The target is an IS200/IS605 family transposase from Dyadobacter, possibly a single domain of it.

Target sequence: MNDIYSRCYIHFVFAVKFKNATISPEWRESLHKYITGITQNNGHKLMAINSMPDHVHMLVGYNVTQAVAELMRLVKGDSSEFINKNKFTPVKFHWQSGYGAFSISMSDIDRHVKYILNQDQHHQNIQFRGEFMKMLKERDIDFDEKYIFEELV

Starting minibinder: QTPEDREDLELVREIMIFLNVLVPKLSKEERDFMLTLAFPNIMYLLQSSNKEIRERAEKALERHQKVVAAQ

Structure prediction before any mutation:
Amino acid sequence: MNDIYSRCYIHFVFAVKFKNATISPEWRESLHKYITGITQNNGHKLMAINSMPDHVHMLVGYNVTQAVAELMRLVKGDSSEFINKNKFTPVKFHWQSGYGAFSISMSDIDRHVKYILNQDQHHQNIQFRGEFMKMLKERDIDFDEKYIFEELV
Amino acid sequence: QTPEDREDLELVREIMIFLNVLVPKLSKEERDFMLTLAFPNIMYLLQSSNKEIRERAEKALERHQKVVAAQ
Repeated sequence: MNDIYSRCYIHFVFAVKFKNATISPEWRESLHKYITGITQNNGHKLMAINSMPDHVHMLVGYNVTQAVAELMRLVKGDSSEFINKNKFTPVKFHWQSGYGAFSISMSDIDRHVKYILNQDQHHQNIQFRGEFMKMLKERDIDFDEKYIFEELV
Repeated sequence: QTPEDREDLELVREIMIFLNVLVPKLSKEERDFMLTLAFPNIMYLLQSSNKEIRERAEKALERHQKVVAAQ
């Protein structure tokens, strides 16, 4: 670390495996604190964390001396153990296999932070659709909702 | 088909259009942001009780991974 000068930002997404063992309001704060501890103890800066019942978003100022797969193994492994040892869910809790890890430019950090902190599950659908339609319009692409349906059905 | 399934089917169609049609036309920053917006929606769709939605979500995930890897 001492010989490396870097500004690396990664947006992570990972999801709950089963609908009958999801993240609930009663313990999500404890989960966020636990994950923050893991992340910062590994030399990273946690810039934002939020969760919905079925998934977690993290934006991380990244310690480039650690492999991304190693951090995710620790975060997912240790947090699932924490959830299960505390019996937070009615049946055993699991994360889905895999995760998203997206490199973020410095100029885009605020946009990602706002997205992370201000979303619920219905809002993330609407936000994707809103940005999608905006991009079609800005590029004068000849798609409307009717044409989109017809091409893909 | 439930109203939820109709809405989810529309969402997966929009994600596939983004991944196949819009990605080549977007700047890197626009593409990267949209990829982060799409991912949790794909994860949500993979848990659908509807087999057609799950299968389409699996294809969307594969395409999403290929787009990310091509960066």

The structures and outcomes described here are all computed predictions, not measurements.

With the starting design as the reference, what does Leu61Trp do? The binder's Leu61, in helix 3, makes no steady contact with the target.

Prediction: The variant is more likely to bind, by the model, and becomes the reference. Trp61 makes no steady contact either. Small shifts occur elsewhere, such as the binder's Leu11 meeting the target's Phe128, but they do not clearly explain the gain.

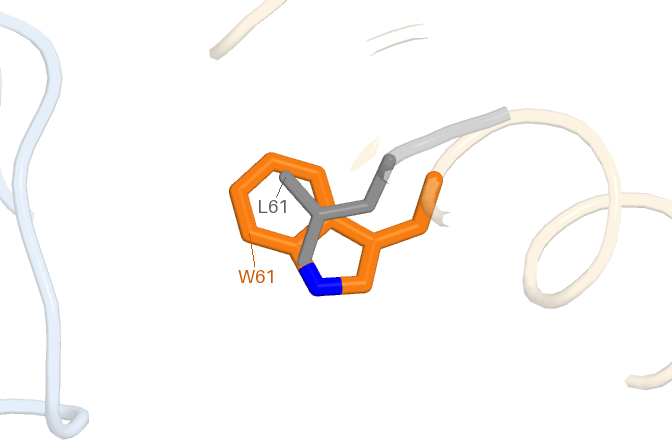
Leu61Trp, with the old side chain gray and the new one orange; target residues, blue in close-ups, are too distant to appear here. Dashes in these pictures mark polar contacts in a single prediction; the text follows the consensus of the predictions, so the two can differ.

How does Glu14Tyr/Thr36Ser/Pro40Ser fare? Glu14, in helix 1, forms a salt bridge with the target's Arg129 and lies against Phe132. In helix 2, Thr36 rests on the target's His11 and Phe102, while Pro40 touches His55 and makes a backbone hydrogen bond to Gln124.

Prediction: Binding becomes far less likely, and the variant is set aside. The model cannot place it on the target with confidence. The two serines offer less nonpolar surface and the tyrosine lacks the charge, but no single edit can be blamed.

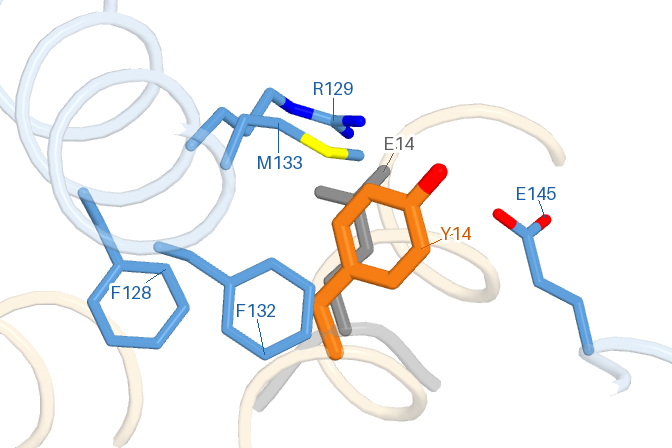
Glu14Tyr, with the target's Phe128, Arg129 and Phe132.

What follows from Arg13Ala/Asp32Asn/Phe33Tyr? Arg13, in helix 1, pairs with the target's Glu145 and touches Phe149. In helix 2, Asp32 only grazes the target's Phe102 and Ser103, and Phe33 sits against Arg111, His112, Tyr115 and Glu131.

Prediction: The model rates this variant more likely to bind, so it takes over as the reference. Ala13 keeps the Phe149 contact without the salt bridge. Asn32 hydrogen-bonds to the backbone of the target's Ser103, and Tyr33 stays against Arg111, His112 and Glu131. The new hydrogen bond may help, though the credit belongs to the edits as a group.

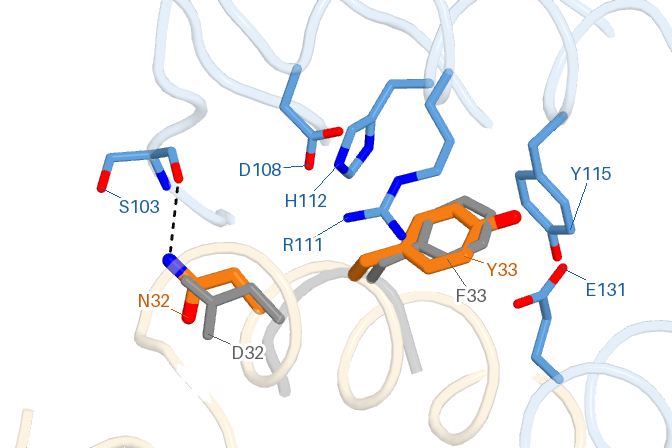
Phe33Tyr and Asp32Asn, with the target's Ser103, Arg111, His112 and Glu131.

What is the effect of Met43Phe? Met43, in helix 2, lies against the target's Ala15 and Gln96.

Prediction: The modelled chance of binding is about the same, and the reference stands. Phe43 touches the same residues, which suggests that either large nonpolar side chain can cover this patch.

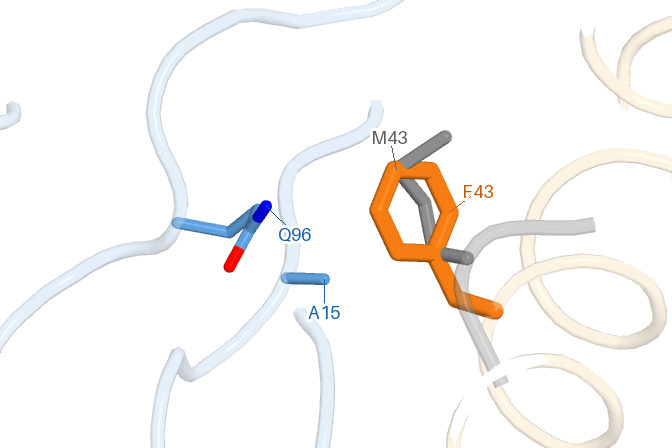
Met43Phe, with the target's Ala15 and Gln96.

And Tyr44Asp, one position along helix 2? Tyr44 just brushes the target's Asp54.

Prediction: This variant is less likely to bind, by the model, and is not kept. Asp44 has only glancing contact with the target's Lys19 and Gln96. A negative charge near Asp54 may be unfavorable, and aspartate supports a helix poorly, but such faint contacts leave the cause open.

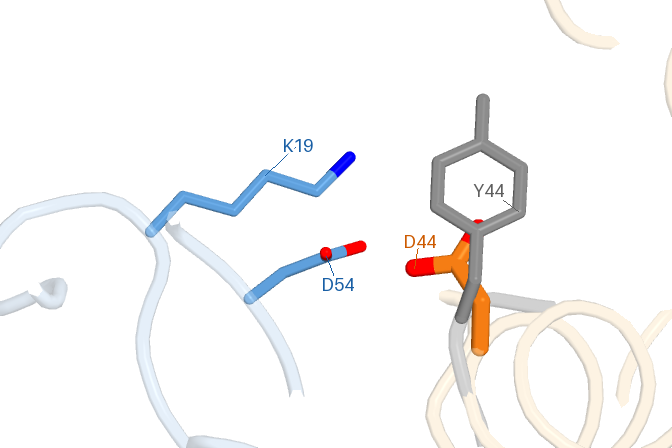
Tyr44Asp, with the target's Lys19 and Asp54.

What happens with Leu37Glu? Leu37, in helix 2, nestles among the target's Tyr115, Gln127, Phe128 and Glu131.

Prediction: The variant is much less likely to bind and is dropped. No reliable binding arrangement emerges. Glutamate would have to shed water to sit between aromatic rings, next to the negative Glu131, so this site probably needs a nonpolar side chain.

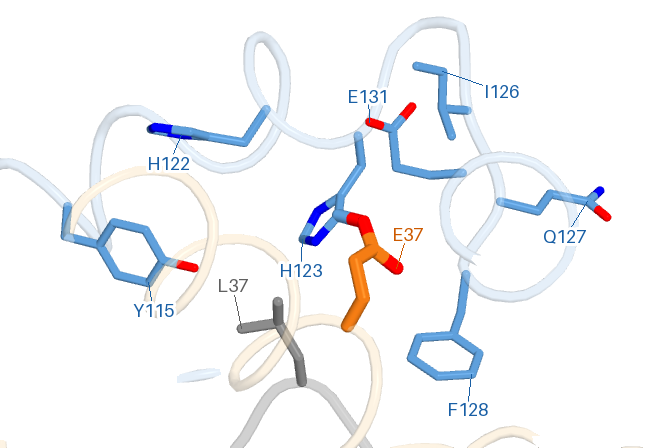
Leu37Glu, with the target's Tyr115, Gln127, Phe128 and Glu131.

How does the model respond to Glu29Ala? Glu29, at the start of helix 2, hydrogen-bonds to the target's Ser105 and Ser107 and lies near the similarly charged Asp108.

Prediction: Binding is less likely, so Glu29 stays. Alanine cannot make those hydrogen bonds and scarcely reaches the target's Asp108 and Arg111. The bonds to the serines appear to be worth more than relief from the charge repulsion.

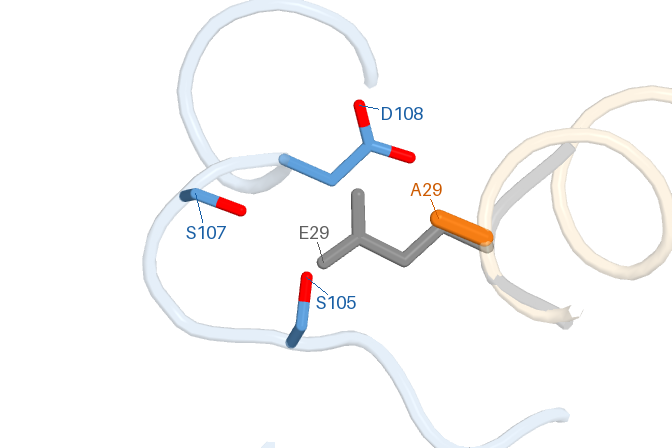
Glu29Ala, with the target's Ser105, Ser107 and Asp108.

What comes of Ala13Arg/Asn20Tyr/Lys51Glu? In helix 1, Ala13 touches the target's Phe149 and Asn20 skims Leu152. Lys51, in helix 3, has no lasting target contact.

Prediction: The predicted chance of binding falls sharply, and the reference is unchanged. Arg13 regains its salt bridge to the target's Glu145 but leaves Phe149, Tyr20 leans on the target's Glu151, and Glu51 stays clear of the interface. The contacts do not identify a culprit, and they show that a design can gain a salt bridge and still lose overall.

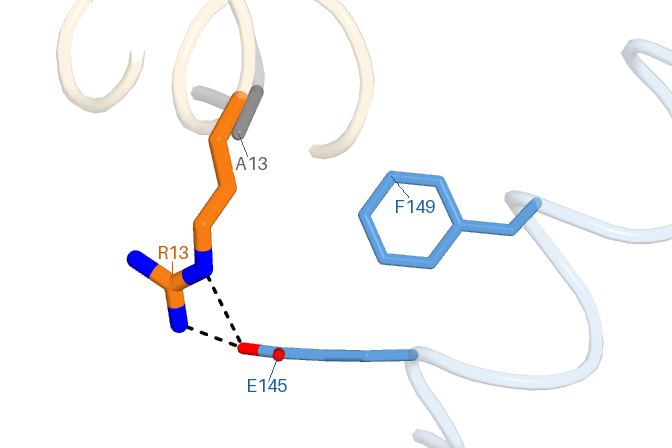
Ala13Arg, with the target's Glu145 and Phe149.

How does Tyr33Lys compare with the reference? The ring of Tyr33, in helix 2, rests against the target's Arg111, His112 and Glu131.

Prediction: By the model, it is far less likely to bind, and Tyr33 is retained. Lys33 forms a salt bridge with Glu131 but puts a positive charge beside Arg111, and the binder's Glu29 loses its hydrogen bond to the target's Ser107. A flat, uncharged ring, whether Phe or Tyr, seems better suited to this surface of mixed charge.

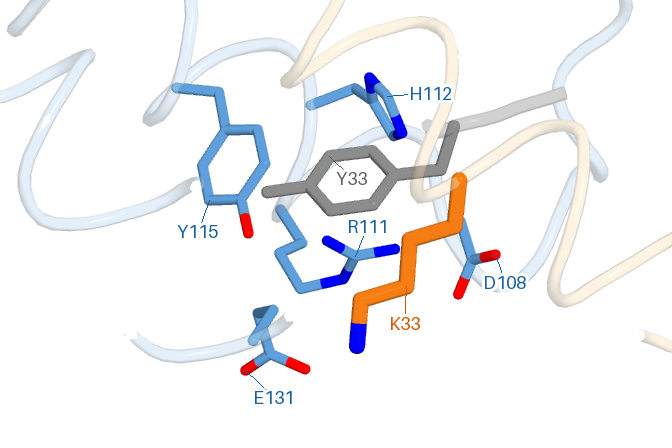
Tyr33Lys, with the target's Arg111, His112 and Glu131.

What about Val23Ser? Val23, in helix 1, is not in steady contact with the target.

Prediction: This variant is more likely to bind and is carried forward as the reference. Ser23 also stays off the target, so the contacts offer no explanation. An effect on the binder's own fold near the end of helix 1 is one possibility.

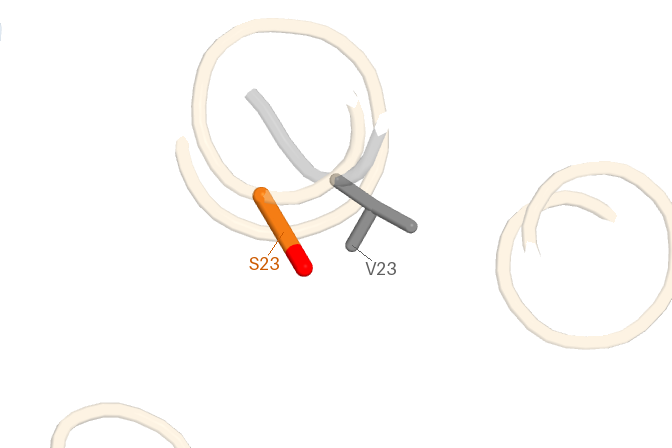
Val23Ser, with no target residue near enough to be drawn.

What does Thr36Leu do? Thr36, in helix 2, fits against the target's His11, Phe102 and His112.

Prediction: The model makes binding much less likely, and the edit is discarded. Leu36 keeps those neighbors and also reaches the target's Tyr115. However, the binder's Asn32 loses a hydrogen bond to Ser103, and its Glu30 trades a salt bridge with the target's Arg111 for one with Arg139. The larger side chain may crowd the site and disturb how helix 2 sits.

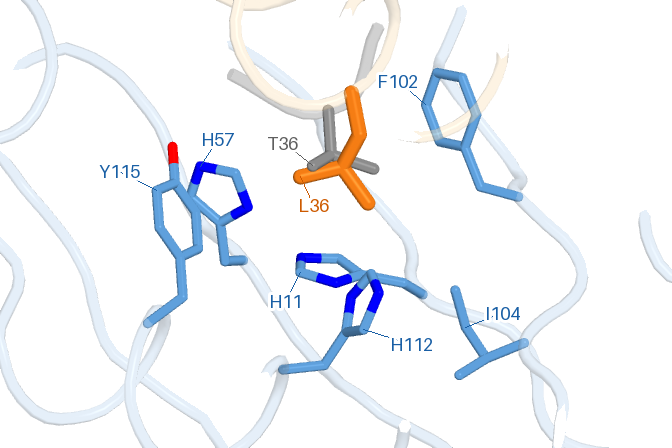
Thr36Leu, with the target's His11, Phe102, His112 and Tyr115.

How does Phe18Tyr turn out? Phe18, in helix 1, presses against the target's Phe128 and Phe132.

Prediction: A large drop in the likelihood of binding leaves the reference in place. Tyr18 touches the same rings, while the binder's Glu14 slips off Phe128. The added hydroxyl probably ends up in nonpolar surroundings without a hydrogen-bond partner, a cost that Tyr33 can avoid among its polar neighbors.

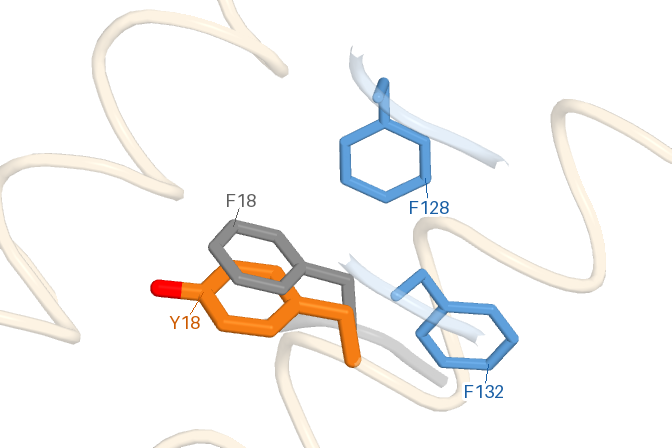
Phe18Tyr, with the target's Phe128 and Phe132.

What is the result of Arg56Gln? Arg56, in helix 3, lies against the target's Phe149.

Prediction: The variant is far less likely to bind, by the model, and is not adopted. Gln56 has no steady target contact. Arginine's reach and positive charge suit the face of an aromatic ring, and the shorter, neutral glutamine probably cannot replace them. Contacts elsewhere shift much as they do with Phe18Tyr, so those shifts may not be specific to either edit.

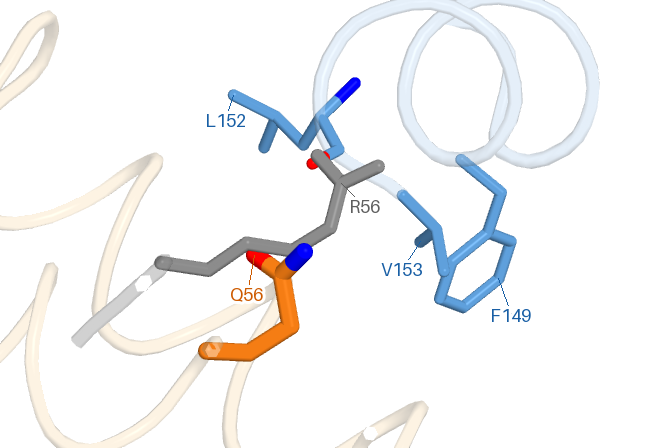
Arg56Gln, with the target's Phe149, Leu152 and Val153.

Where does Ile15Gln/Glu29Ile/Leu35Ile lead? Ile15, in helix 1, touches the target's Phe128. In helix 2, Glu29 hydrogen-bonds to the target's Ser107 beside Asp108, and Leu35 rests on Phe102.

Prediction: Binding is much less likely, and none of these edits is kept. The model finds no placement it can trust. Isoleucine at 29 cannot bond to the serine, which fits the loss seen with Glu29Ala, and glutamine at 15 brings a polar group to an aromatic patch. The share of each edit is unknown.

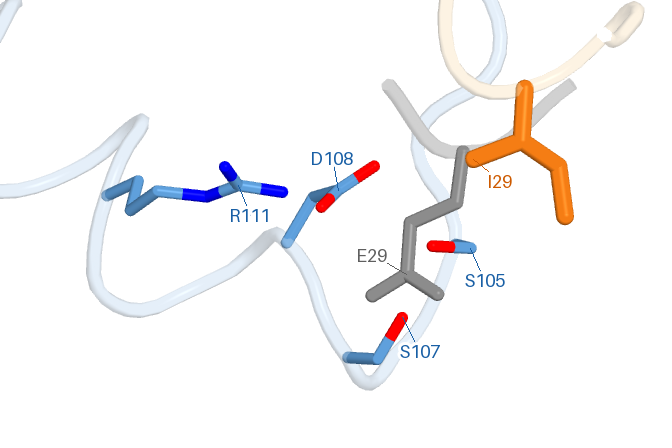
Glu29Ile, with the target's Ser105, Ser107, Asp108 and Arg111.

What does the model make of Glu14Gln? Glu14, in helix 1, lies along the target's Phe128 and Phe132 and forms a salt bridge with Arg129.

Prediction: The variant is about as likely to bind as the reference, which stays. Gln14 makes only light contact with Arg129 and Phe132. The salt bridge seems dispensable, perhaps because water competes for both charges. Its loss alone is therefore unlikely to explain the result of Glu14Tyr/Thr36Ser/Pro40Ser.

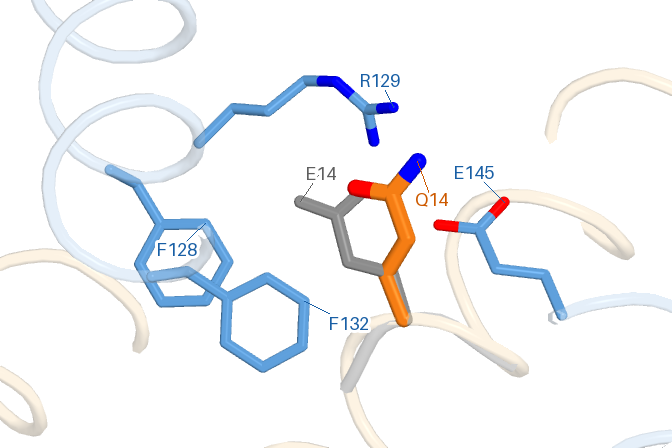
Glu14Gln, with the target's Phe128, Arg129 and Phe132.

How does Thr36Pro fare? Thr36, in helix 2, is in contact with the target's His11, Phe102 and His112.

Prediction: The model finds it far less likely to bind, so threonine remains. Pro36 keeps His11 and Phe102 but loses His112, and the binder shifts on the target. Proline lacks a backbone NH and may distort a helix that already contains Pro40. Together with Thr36Leu, this suggests that the site needs both a compact side chain and an undisturbed backbone.

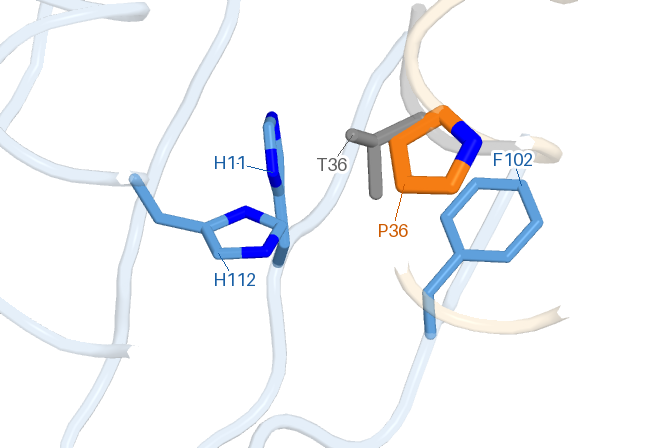
Thr36Pro, with the target's His11, Phe102 and His112.

What happens with Ala38Trp? Ala38, in helix 2, sits against the target's Phe128.

Prediction: The variant is less likely to bind and is left behind. Trp38 touches both Phe128 and Phe132, but the binder's Glu14 loses contact with these rings and its Ile15 comes off Phe128. The bulky indole appears to displace packing that helix 1 already supplies.

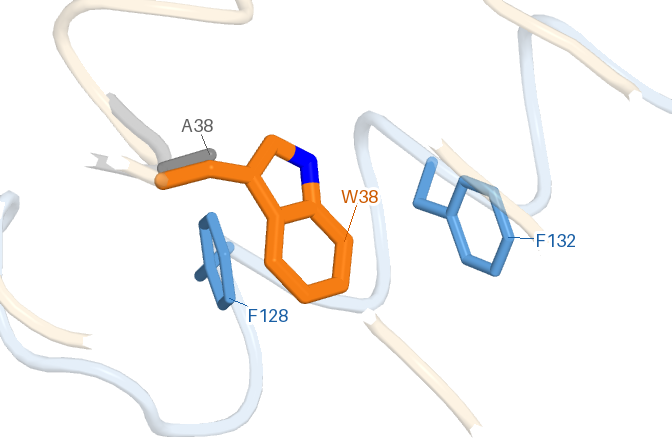
Ala38Trp, with the target's Phe128 and Phe132.

The best design overall is the reference reached with Val23Ser, which differs from the start by Arg13Ala/Val23Ser/Asp32Asn/Phe33Tyr/Leu61Trp. By the model, it is far more likely to bind than the starting design, and its interface is predicted with confidence.

Final sequence: QTPEDREDLELVAEIMIFLNVLSPKLSKEERNYMLTLAFPNIMYLLQSSNKEIRERAEKAWERHQKVVAAQ

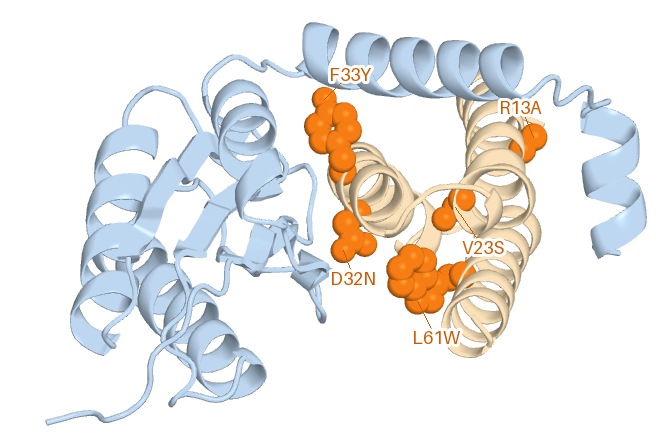
The final complex, with the target pale blue, the binder pale orange and the side chains that differ from the start as orange spheres.

The predictions favor a binder that covers the target's helical patch of Phe128, Phe132 and Met135 with nonpolar side chains. The binder's Ile15, Ile17, Phe18, Leu22, Met34, Leu37 and Ala38 do this, and the single edits support phenylalanine at 18, a nonpolar residue at 37 and a small one at 38. The target's strands, around His11, Val13, Ala15 and Phe102, meet the binder's Leu35, Thr36, Phe39, Pro40 and Met43. There, compact threonine is favored at 36, while 43 accepts methionine or phenylalanine.

Around these patches, the predictions favor an aromatic ring at binder position 33 against the target's Arg111 and His112, a hydrogen-bond partner at 29 for Ser107, and arginine at 56 against Phe149. Asn32 bonds to the target's Ser103, though its benefit is not isolated, and the charge at binder position 14 appears optional. Trp61 and Ser23 are favored without any steady target contact.

The predictions weigh against a hydroxyl at binder position 18, negative charge at 37 or 44, lysine at 33, proline at 36, and extra bulk at 36 or 38. Against this target, they favor preserving the close fit of both helices over adding a salt bridge or a larger side chain that disturbs it.